Scientist: The target is a GntR family transcriptional regulator, and the starting design is a 93-residue minibinder.

Target sequence: MDDEAMNARGRRSGTGGMSPGRSGGRLADEVYDTLLGQLMSLRIEPGSRVTIDVLARELGVSQTPIRDALNRMEAEGLVVRVPHAGYRIPPQITRHRFEDMLEVRLLLEPAAARRSAERASPEQVAGLRRMLEEMAELEGGNGLMAYGAFGLRDAAFHDLVALSAENQVIRETLARLHSHVHLFRLHHDTQVTHLAMAEHEDIVAAIAARDPDAAAYAMRRHILRSGERFRRLFDEVKDADAMAVEA

Starting design: SEEREREIERLRREFRRDMERFIKRAEELLKRGADLEEFEKLDEEFLRVLRKYHEDFIALGAFIDEEMNYYDSRFSKIIRQGPRDWLERRARQ

Predicted starting complex, target first:
């Protein structure tokens, strides 16, 4: 396996956070990110079950960091604990829930981008540029792991925009949606990541130029266009499910 | 069926004509240096029309993703240029 996603940023691939004997706290964070990427790439399928024992074997770590990561994911609604049987992965979101989530994003994210253009520190602007570079390196990657890694970076990008808007309530509200997990789980498509990169570049350009109206515009455009791309994929999944139910 | 294929082809022709009209409208906005709001309204209308066509093709059992992406890319290039020109003009102040 080419470990581009595992070692692209100088992390050691042979000990890429999964080695036995590492600190439980940091290792649990790495397990959390790994599992989140697997959810987004459909390596762990909606509706399936996972157990601590199986995950510990697959990832090559003790049960403690797995348990810690899953406890965090359960608190965030990403998994559901099933007593004596491990954890259940929730099904794909409904079309109705998808549209409701998009509505909240359209109310909050353009406003956050506007405020970011006014308030982001030079360090935060530089951070946004670094995230563009990181996502660009993943954009051309092959396979489901590159797609999941891109999803994690996409979430971090939107979070930094929200953070630099200096409204912690907006940031926390957006984080609770887990938009990146729900959207990227619908279906992977490398065309999606390519188009998103151009949109991310436009957002950063407007924030760096300190133009609040342009930043809000660029973010609104991104959310609307991203929504359309995922809506198409969601419609395709619905047709497949309808055929299966009626058989 | 031959009848369904004819309907699909008729719909493709309508789609192409509408997409070219959107491209022309976007080029006109760019040429006259339109406001961000005008670009935003046109983009939202474009996306609504694109969504409608996608739904109609799916209902006929047809998938036109490559052609939709082609026009979306062409339109997006123009729509992106307007706000960048706006930023450049303000930077010269």
């Amino acid at each position: 396996m080419d470990d581009e996603a595992m070692n692209a940023r100088g992390r050691r691939s042979g000990t890429g956070g999964m080695s036995p004997g590492r600190s439980g706290g940091r290792l649990a964070d790495e397990v959390y990110d790994t599992l989140l990427g697997q959810l987004m790439s459909l390596r762990i399928e909606p509706g399936s079950r996972v157990t601590i024992d199986v995950l510990a074997r697959e990832l090559g770590v003790s049960q403690t960091p797995i348990r810690d990561a899953l406890n965090r994911m359960e608190a965030e609604g990403l998994v559901v604990r099933v007593p004596h049987a491990g954890y259940r992965i929730p099904p794909q979101i409904t079309r109705h829930r998808f549209e409701d989530m998009l509505e909240v994003r359209l109310l909050l994210e353009p406003a956050a981008a506007r405020r970011s253009a006014e308030r982001a520190s030079p360090e935060q602007v530089a951070g946004l540029r670094r995230m563009l570079e990181e996502m660009a390196e993943l954009e051309g990657g092959n396979g489901l792991m590159a797609y999941g890694a891109f999803g994690l970076r996409d979430a971090a990008f939107h979070d930094l925009v929200a953070l630099s808007a200096e409204n912690q309530v907006i940031r926390e509200t957006l984080a609770r949606l887990h938009s990146h997990v729900h959207l990227f789980r619908l279906h992977h498509d490398t065309q999606v990541t390519h188009l998103a990169m151009a949109e991310h570049e436009d957002i950063v350009a407007a924030i760096a130029a300190r133009d609040p109206d342009a930043a809000a515009y660029a973010m609104r455009r991104h959310i609307l266009r991203s929504g359309e791309r995922f809506r198409r994929l969601f419609d395709e999944v619905k047709d497949a499910d309808a055929m299966a139910v009626e058989a | 069926s031959e009848e369904r294929e004819r309907e699909i082809e008729r719909l493709r022709r309508e789609f192409r004509r509408d997409m070219e009209r959107f491209i022309k409208r976007a080029e006109e906005l760019l040429k006259r240096g339109a406001d961000l709001e005008e670009f935003e309204k046109l983009d939202e209308e474009f996306l609504r029309v694109l969504r409608k066509y996608h739904e109609d093709f799916i209902a006929l059992g047809a998938f036109i993703d490559e052609e939709m992406n082609y026009y979306d890319s062409r339109f997006s290039k123009i729509i992106r240029q307007g706000p960048r020109d706006w930023l450049e003009r303000r930077a010269r102040q």

How does the binder sit?

Colleague: All structures and outcomes here come from computation, and none from experiment. The binder's second and third helices lie against a mostly helical, highly charged face of the target. Binder Leu36, Phe39, Leu47, Pro83 and Leu87 cover a strip that includes target Ala214, Tyr217 and Leu224. Around it, the binder's acidic residues meet target Arg220, Arg221 and Arg225, while its arginines meet target Asp202, Asp211 and Glu228.

Scientist: The first trial combines aspartate 43 to lysine with glutamate 55 to glycine. Binder Asp43 forms salt bridges with target Arg221 and Arg225, while Glu55 grazes target Arg95. Would dropping this pair mean missing a better binder?

Colleague: No, drop it; predicted binding declines sharply. The variant has no reliable placement on the target. A lysine facing two arginines probably turns attraction into repulsion, and glycine may destabilise the helix, but their effects can't be separated.

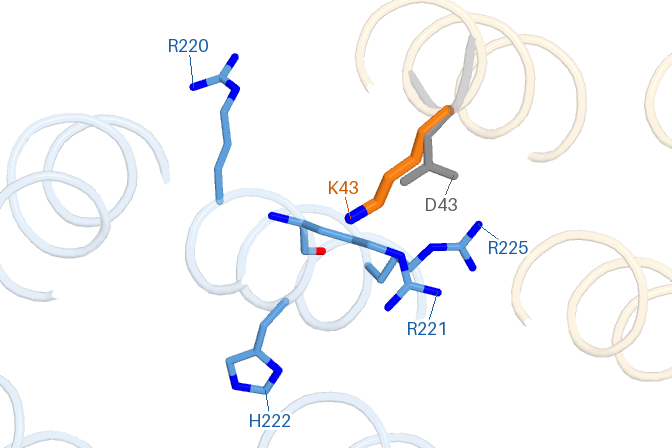
Aspartate 43 to lysine, laid onto the earlier pose near target Arg221 and Arg225, with the old side chain gray, the new one orange and target residues blue. Here and below, any dashes link polar atoms that lie close in one sampled model; some don't hold up in repeat predictions, and the text doesn't count them.

Scientist: Next come leucine 47 to arginine and glutamate 55 to asparagine. Binder Leu47 rests against target Leu224, Arg225 and Glu228, with Glu55 again just reaching target Arg95. Is the pair favourable or unfavourable?

Colleague: Strongly unfavourable, by prediction. No dependable binding arrangement emerges. Arginine may be a poor partner for the target's Leu224 and Arg225, though the substitution at 55 could also contribute.

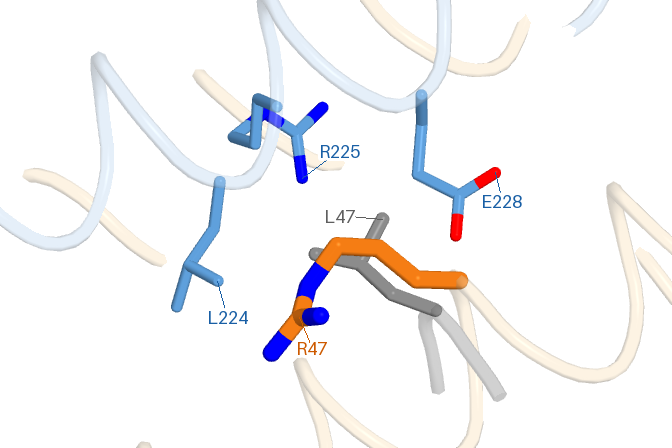
Leucine 47 to arginine, beside target Leu224, Arg225 and Glu228.

Scientist: Binder Ile79 only brushes target Tyr217 and Arg221. Any binding penalty from isoleucine 79 to phenylalanine?

Colleague: Yes, a predicted penalty. The ring settles against both residues, and binder Asn69 gains a hydrogen bond to target Gln191, but binder Arg80 no longer leans on target Arg221. The extra bulk may disturb its neighbours.

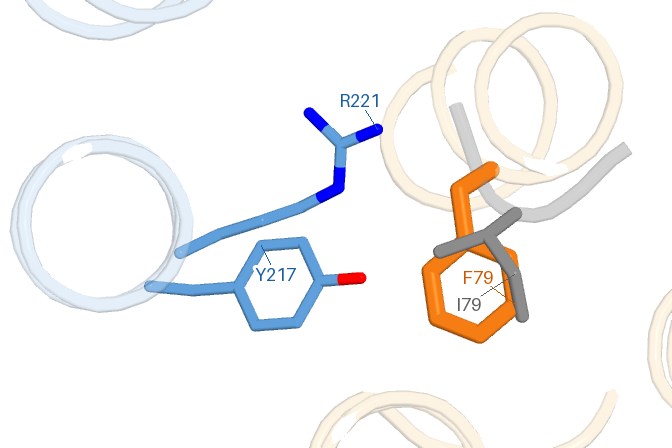
Isoleucine 79 to phenylalanine, with target Tyr217 and Arg221.

Scientist: Binder Leu47 lies against target Leu224, Arg225 and Glu228, and binder Asp72 pairs with that same arginine. If we introduced leucine 47 to aspartate with aspartate 72 to glutamate, should we expect improvement?

Colleague: No, expect a steep decline. The binder can't be placed with confidence. Aspartate at 47 removes a hydrophobic contact and may repel target Glu228, although the longer acid at 72 could share the blame.

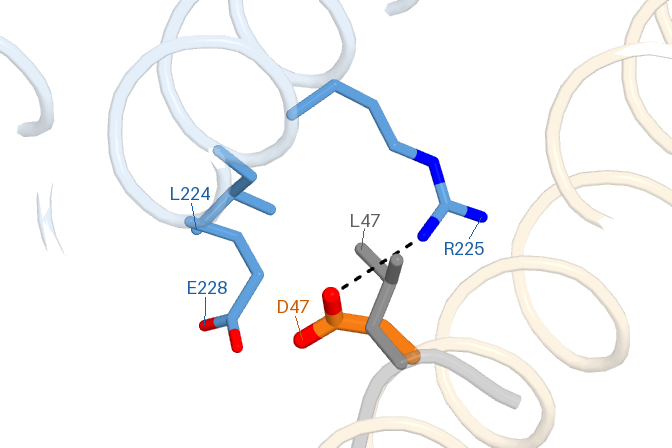
Leucine 47 to aspartate, among target Leu224, Arg225 and Glu228.

Scientist: Binder Arg84 makes a salt bridge with target Asp202. I'm tempted to drop arginine 84 to tyrosine from the panel. Would I miss a better binder?

Colleague: No, drop it; modelled binding declines. Tyrosine finds no lasting contact with the target, so the likely cost is a charge pair lost with nothing in return.

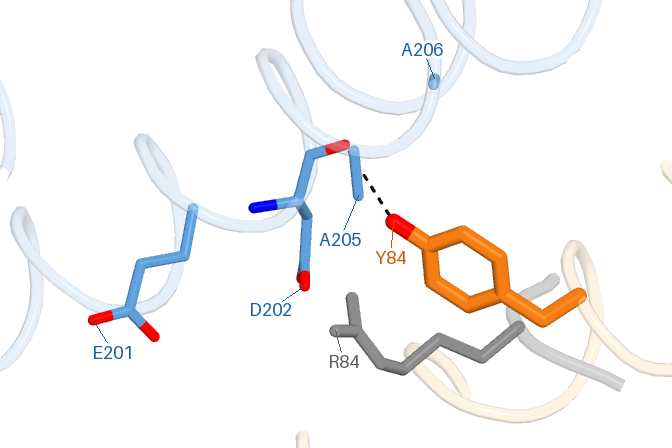
Arginine 84 to tyrosine, near target Glu201, Asp202, Ala205 and Ala206.

Scientist: Take serine 73 to glutamate together with arginine 90 to lysine. Binder Ser73 has no regular partner on the target, and Arg90 pairs with target Asp211. Favourable or unfavourable?

Colleague: Favourable in the prediction, so both enter the baseline, the best design so far. Glu73 hydrogen-bonds to target Gln191, and Lys90 keeps the salt bridge while nestling against target Asp211. Binder Ile58 also meets target Asp239. Glutamate's longer reach and lysine's fit may each help, but neither is isolated.

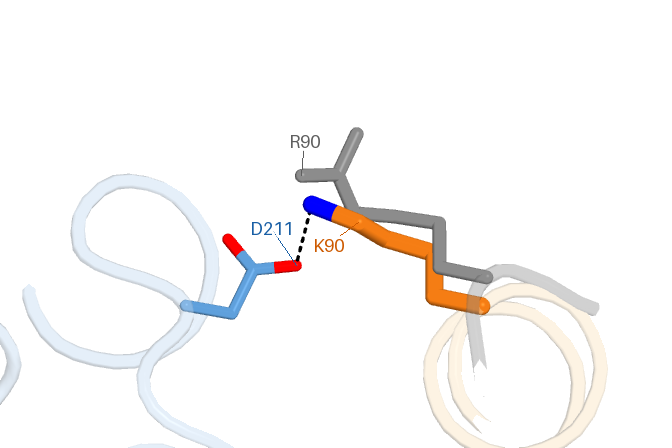
Arginine 90 to lysine, with target Asp211.

Scientist: In this baseline, binder Glu55 makes no consistent contact with the target. Any penalty from glutamate 55 to phenylalanine?

Colleague: Yes, a large computed penalty. The ring just skims target Asp235, and binder Leu36 and Phe39 gain contact with target Tyr217, none of which explains the decline. It does caution against blaming the first two trials entirely on positions 43 and 47, since both also replace Glu55.

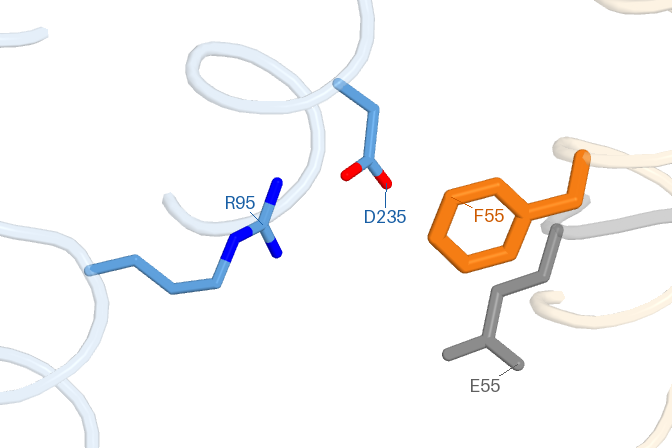
Glutamate 55 to phenylalanine, near target Arg95 and Asp235.

Scientist: Binder Arg51 forms a salt bridge with target Glu228 but also lies against the like-charged target Arg231. Should we expect arginine 51 to tyrosine to improve the binder?

Colleague: No, expect no meaningful change, and the baseline stays. Tyrosine hydrogen-bonds to target Arg95 and Asp235 and lies along Glu228, Arg231 and Arg232. Those contacts and the relief of repulsion may be offset by losing the salt bridge and binder Ser76's hydrogen bond to target Arg225.

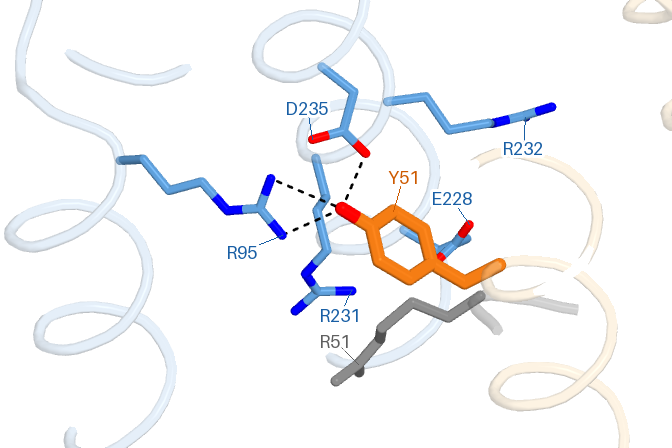
Arginine 51 to tyrosine, with target Arg95, Glu228, Arg231, Arg232 and Asp235.

Scientist: Binder His54 sits against target Arg232 and Asp235, while Ile79 grazes target Tyr217 and Arg221. Would skipping histidine 54 to asparagine plus isoleucine 79 to glutamine cost us a better binder?

Colleague: No, skip it; binding is predicted to weaken. Asn54 hydrogen-bonds to target Asp235, and Gln79 remains marginal. Target Arg221 gains a hydrogen bond from binder Ser76 but loses its salt bridge with binder Asp43, possibly a poor exchange.

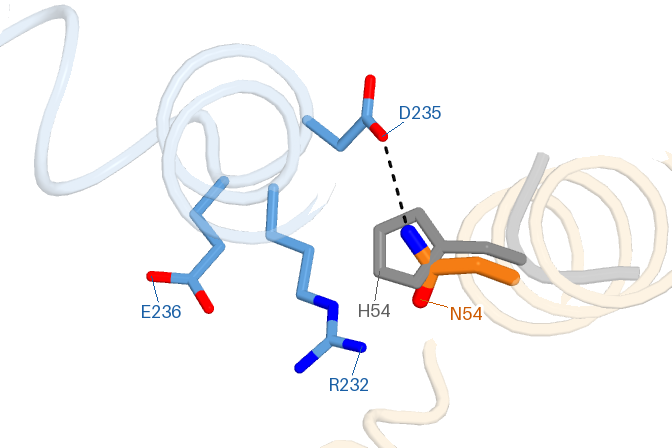
Histidine 54 to asparagine, near target Arg232, Asp235 and Glu236.

Scientist: How about phenylalanine 39 to isoleucine with aspartate 43 to glutamate? Binder Phe39 now hardly reaches target Tyr217, and Asp43 bridges target Arg221 and Arg225. Is that favourable or unfavourable?

Colleague: Neither; the prediction looks neutral, so the pair isn't carried forward. Ile39 rests on target Tyr217, and Glu43 keeps both salt bridges, while binder Ser76 switches from target Arg225 to Arg221. This suggests that charge matters more than length at 43.

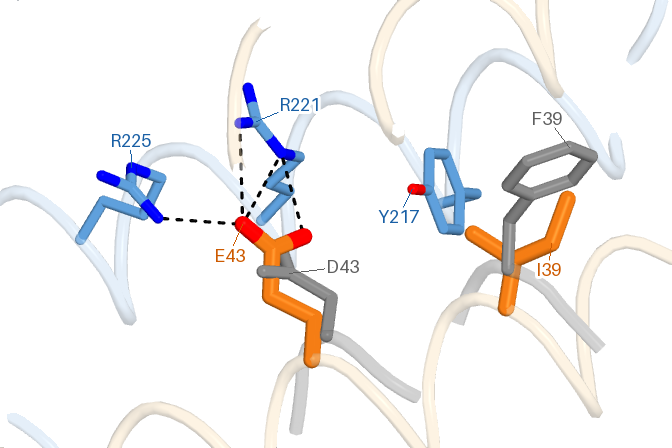
Aspartate 43 to glutamate and phenylalanine 39 to isoleucine, with target Tyr217, Arg221 and Arg225.

Scientist: Any penalty from histidine 54 to asparagine alone, given the histidine's contacts with target Arg232 and Asp235?

Colleague: None predicted, and no bonus either, so His54 stays. Asparagine holds no steady contact, and binder Arg51 eases away from target Glu228. The histidine seems to contribute little here, which points to Gln79, or the combination, as the source of the earlier pair's decline.

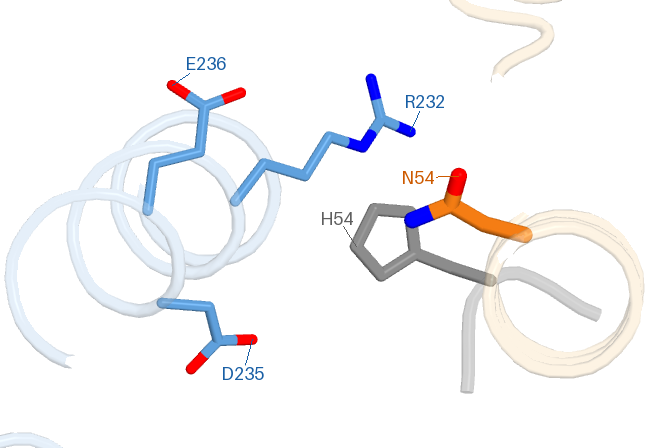
Histidine 54 to asparagine, beside target Arg232, Asp235 and Glu236.

Scientist: Phe63, in a binder loop, lies against target Glu236. If we introduced phenylalanine 63 to arginine, should the binder improve?

Colleague: Yes, improvement is expected, and Arg63 joins the baseline. It forms a salt bridge with target Glu236, although binder Arg51 fits less closely against target Glu228. A positive side chain probably suits that carboxylate better than a nonpolar ring does.

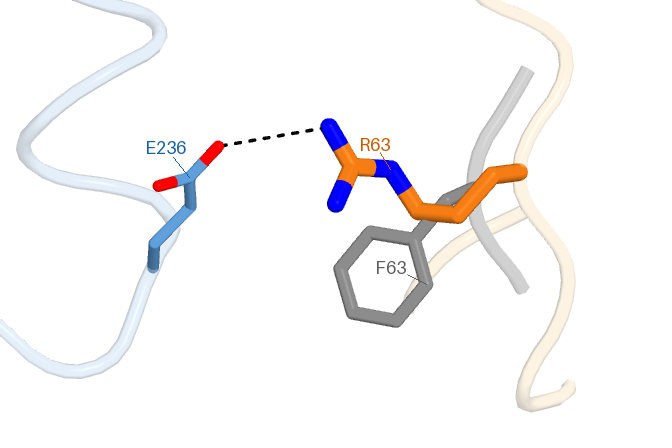
Phenylalanine 63 to arginine, with target Glu236.

Scientist: Binder Leu47 still touches target Leu224, Arg225 and Glu228. Would leaving out leucine 47 to phenylalanine mean missing a better binder?

Colleague: No, leave it out; computed binding falls a long way. The ring touches the same residues, but binder Glu40 loses its salt bridge to target Arg220, and binder Glu44 and Arg51 lose close contact with target Leu224 and Arg231, respectively. Phenylalanine may be too bulky to let the helix seat properly.

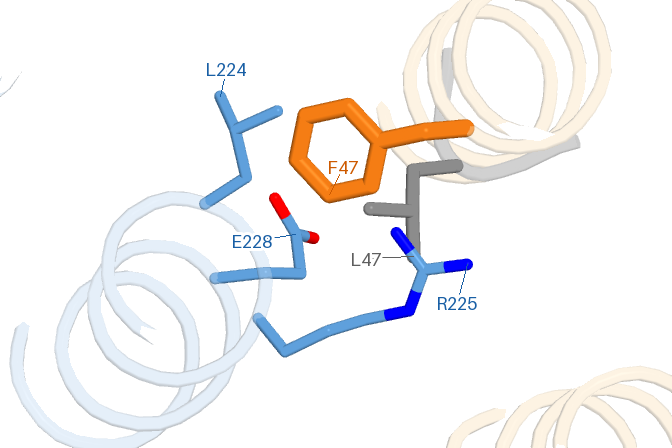
Leucine 47 to phenylalanine, among target Leu224, Arg225 and Glu228.

Scientist: With Arg63 in place, binder His54 both touches and hydrogen-bonds to target Asp235. Is histidine 54 to asparagine favourable or unfavourable on this baseline?

Colleague: Unfavourable, as modelled. Asparagine again finds no lasting partner, though binder Phe39 gains contact with target Tyr217. The histidine now has a hydrogen bond to lose, which may explain why a previously neutral substitution carries a cost.

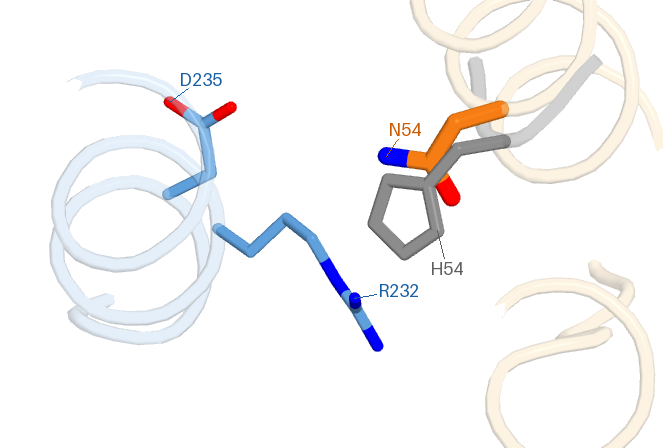
Histidine 54 to asparagine, with target Arg232 and Asp235.

Scientist: Binder Glu40 leans on target Tyr217 and forms a salt bridge with target Arg220. Any penalty from glutamate 40 to glutamine?

Colleague: None; it's a predicted bonus, and Gln40 enters the baseline. It gives up the salt bridge but stays against target Tyr217, where binder Phe39 now joins it. Binder Glu44 already pairs with target Arg220, so a neutral amide may sacrifice little while easing repulsion among the binder's clustered acids.

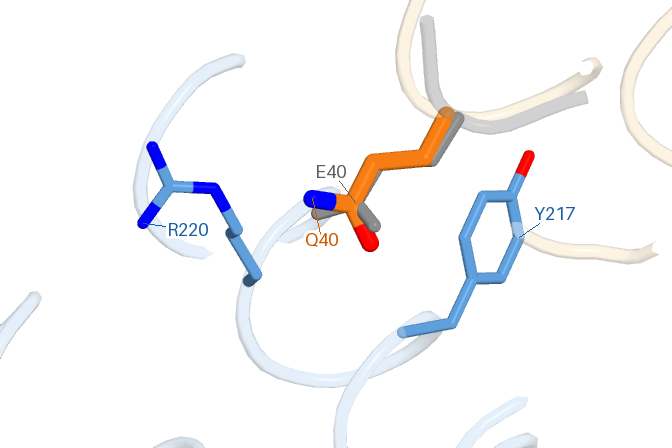
Glutamate 40 to glutamine, beside target Tyr217 and Arg220.

Scientist: Binder Arg63 pairs with target Glu236, and Ile79 lightly touches target Tyr217 and Arg221. Should we expect improvement from arginine 63 to phenylalanine with isoleucine 79 to phenylalanine?

Colleague: No, expect a large decline. Phe63 touches target Glu236 without the salt bridge, and Phe79 only brushes the same two residues as isoleucine. Binder Arg80 slips off target Arg221, and binder Trp86 loses a hydrogen bond to target Asp211. Phenylalanine is the poorer option at each position in earlier comparisons, so both probably contribute.

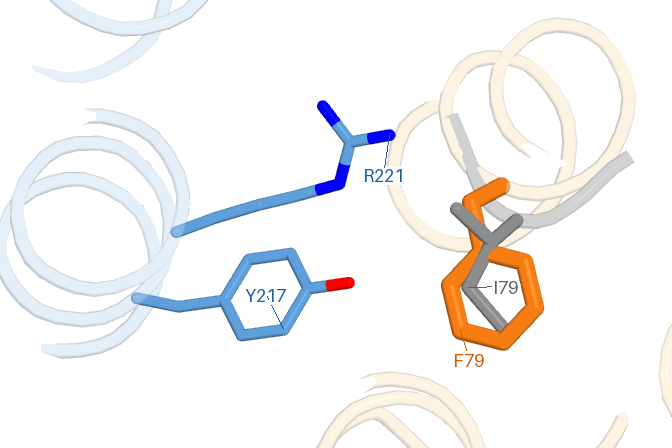
Isoleucine 79 to phenylalanine, near target Tyr217 and Arg221.

Scientist: Which design comes out best overall?

Colleague: The one carrying serine 73 to glutamate, arginine 90 to lysine, phenylalanine 63 to arginine and glutamate 40 to glutamine. It is predicted to bind far better than the start, with a confidently modelled interface.

Final design: SEEREREIERLRREFRRDMERFIKRAEELLKRGADLEEFQKLDEEFLRVLRKYHEDFIALGARIDEEMNYYDERFSKIIRQGPRDWLERKARQ

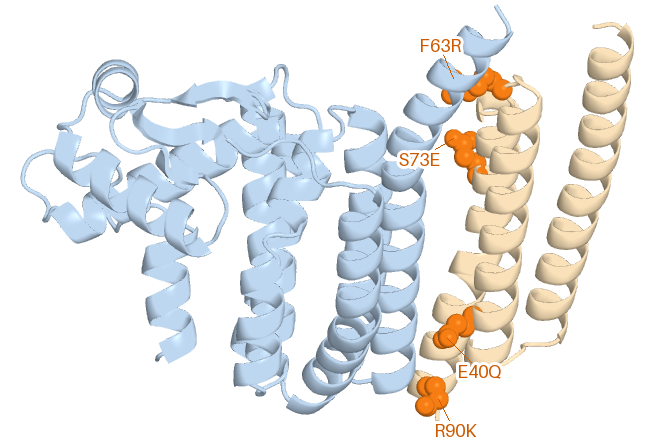
The whole final complex, with the target pale blue, the binder pale orange and side chains that differ from the start as orange spheres.

Scientist: What does this target want from a binder?

Colleague: The predictions favour a closely fitted nonpolar strip surrounded by complementary charges. Leucine suits binder position 47, against target Leu224, while binder positions 36, 39, 83 and 87 cover the area around target Ala214 and Tyr217. Acids at binder 43, 44 and 72 face target Arg220, Arg221 and Arg225, and positive residues at binder 63, 84 and 90 meet target Glu236, Asp202 and Asp211. Several of these positions are never varied alone, so their roles rest mainly on modelled contacts.

The predictions also favour neutral glutamine at binder 40, histidine at 54, and Glu73 together with Lys90. They argue against phenylalanine at 47, 55, 63 or 79 and tyrosine at 84. A charge at 47 or lysine at 43 also looks best avoided, though that evidence comes only from paired substitutions.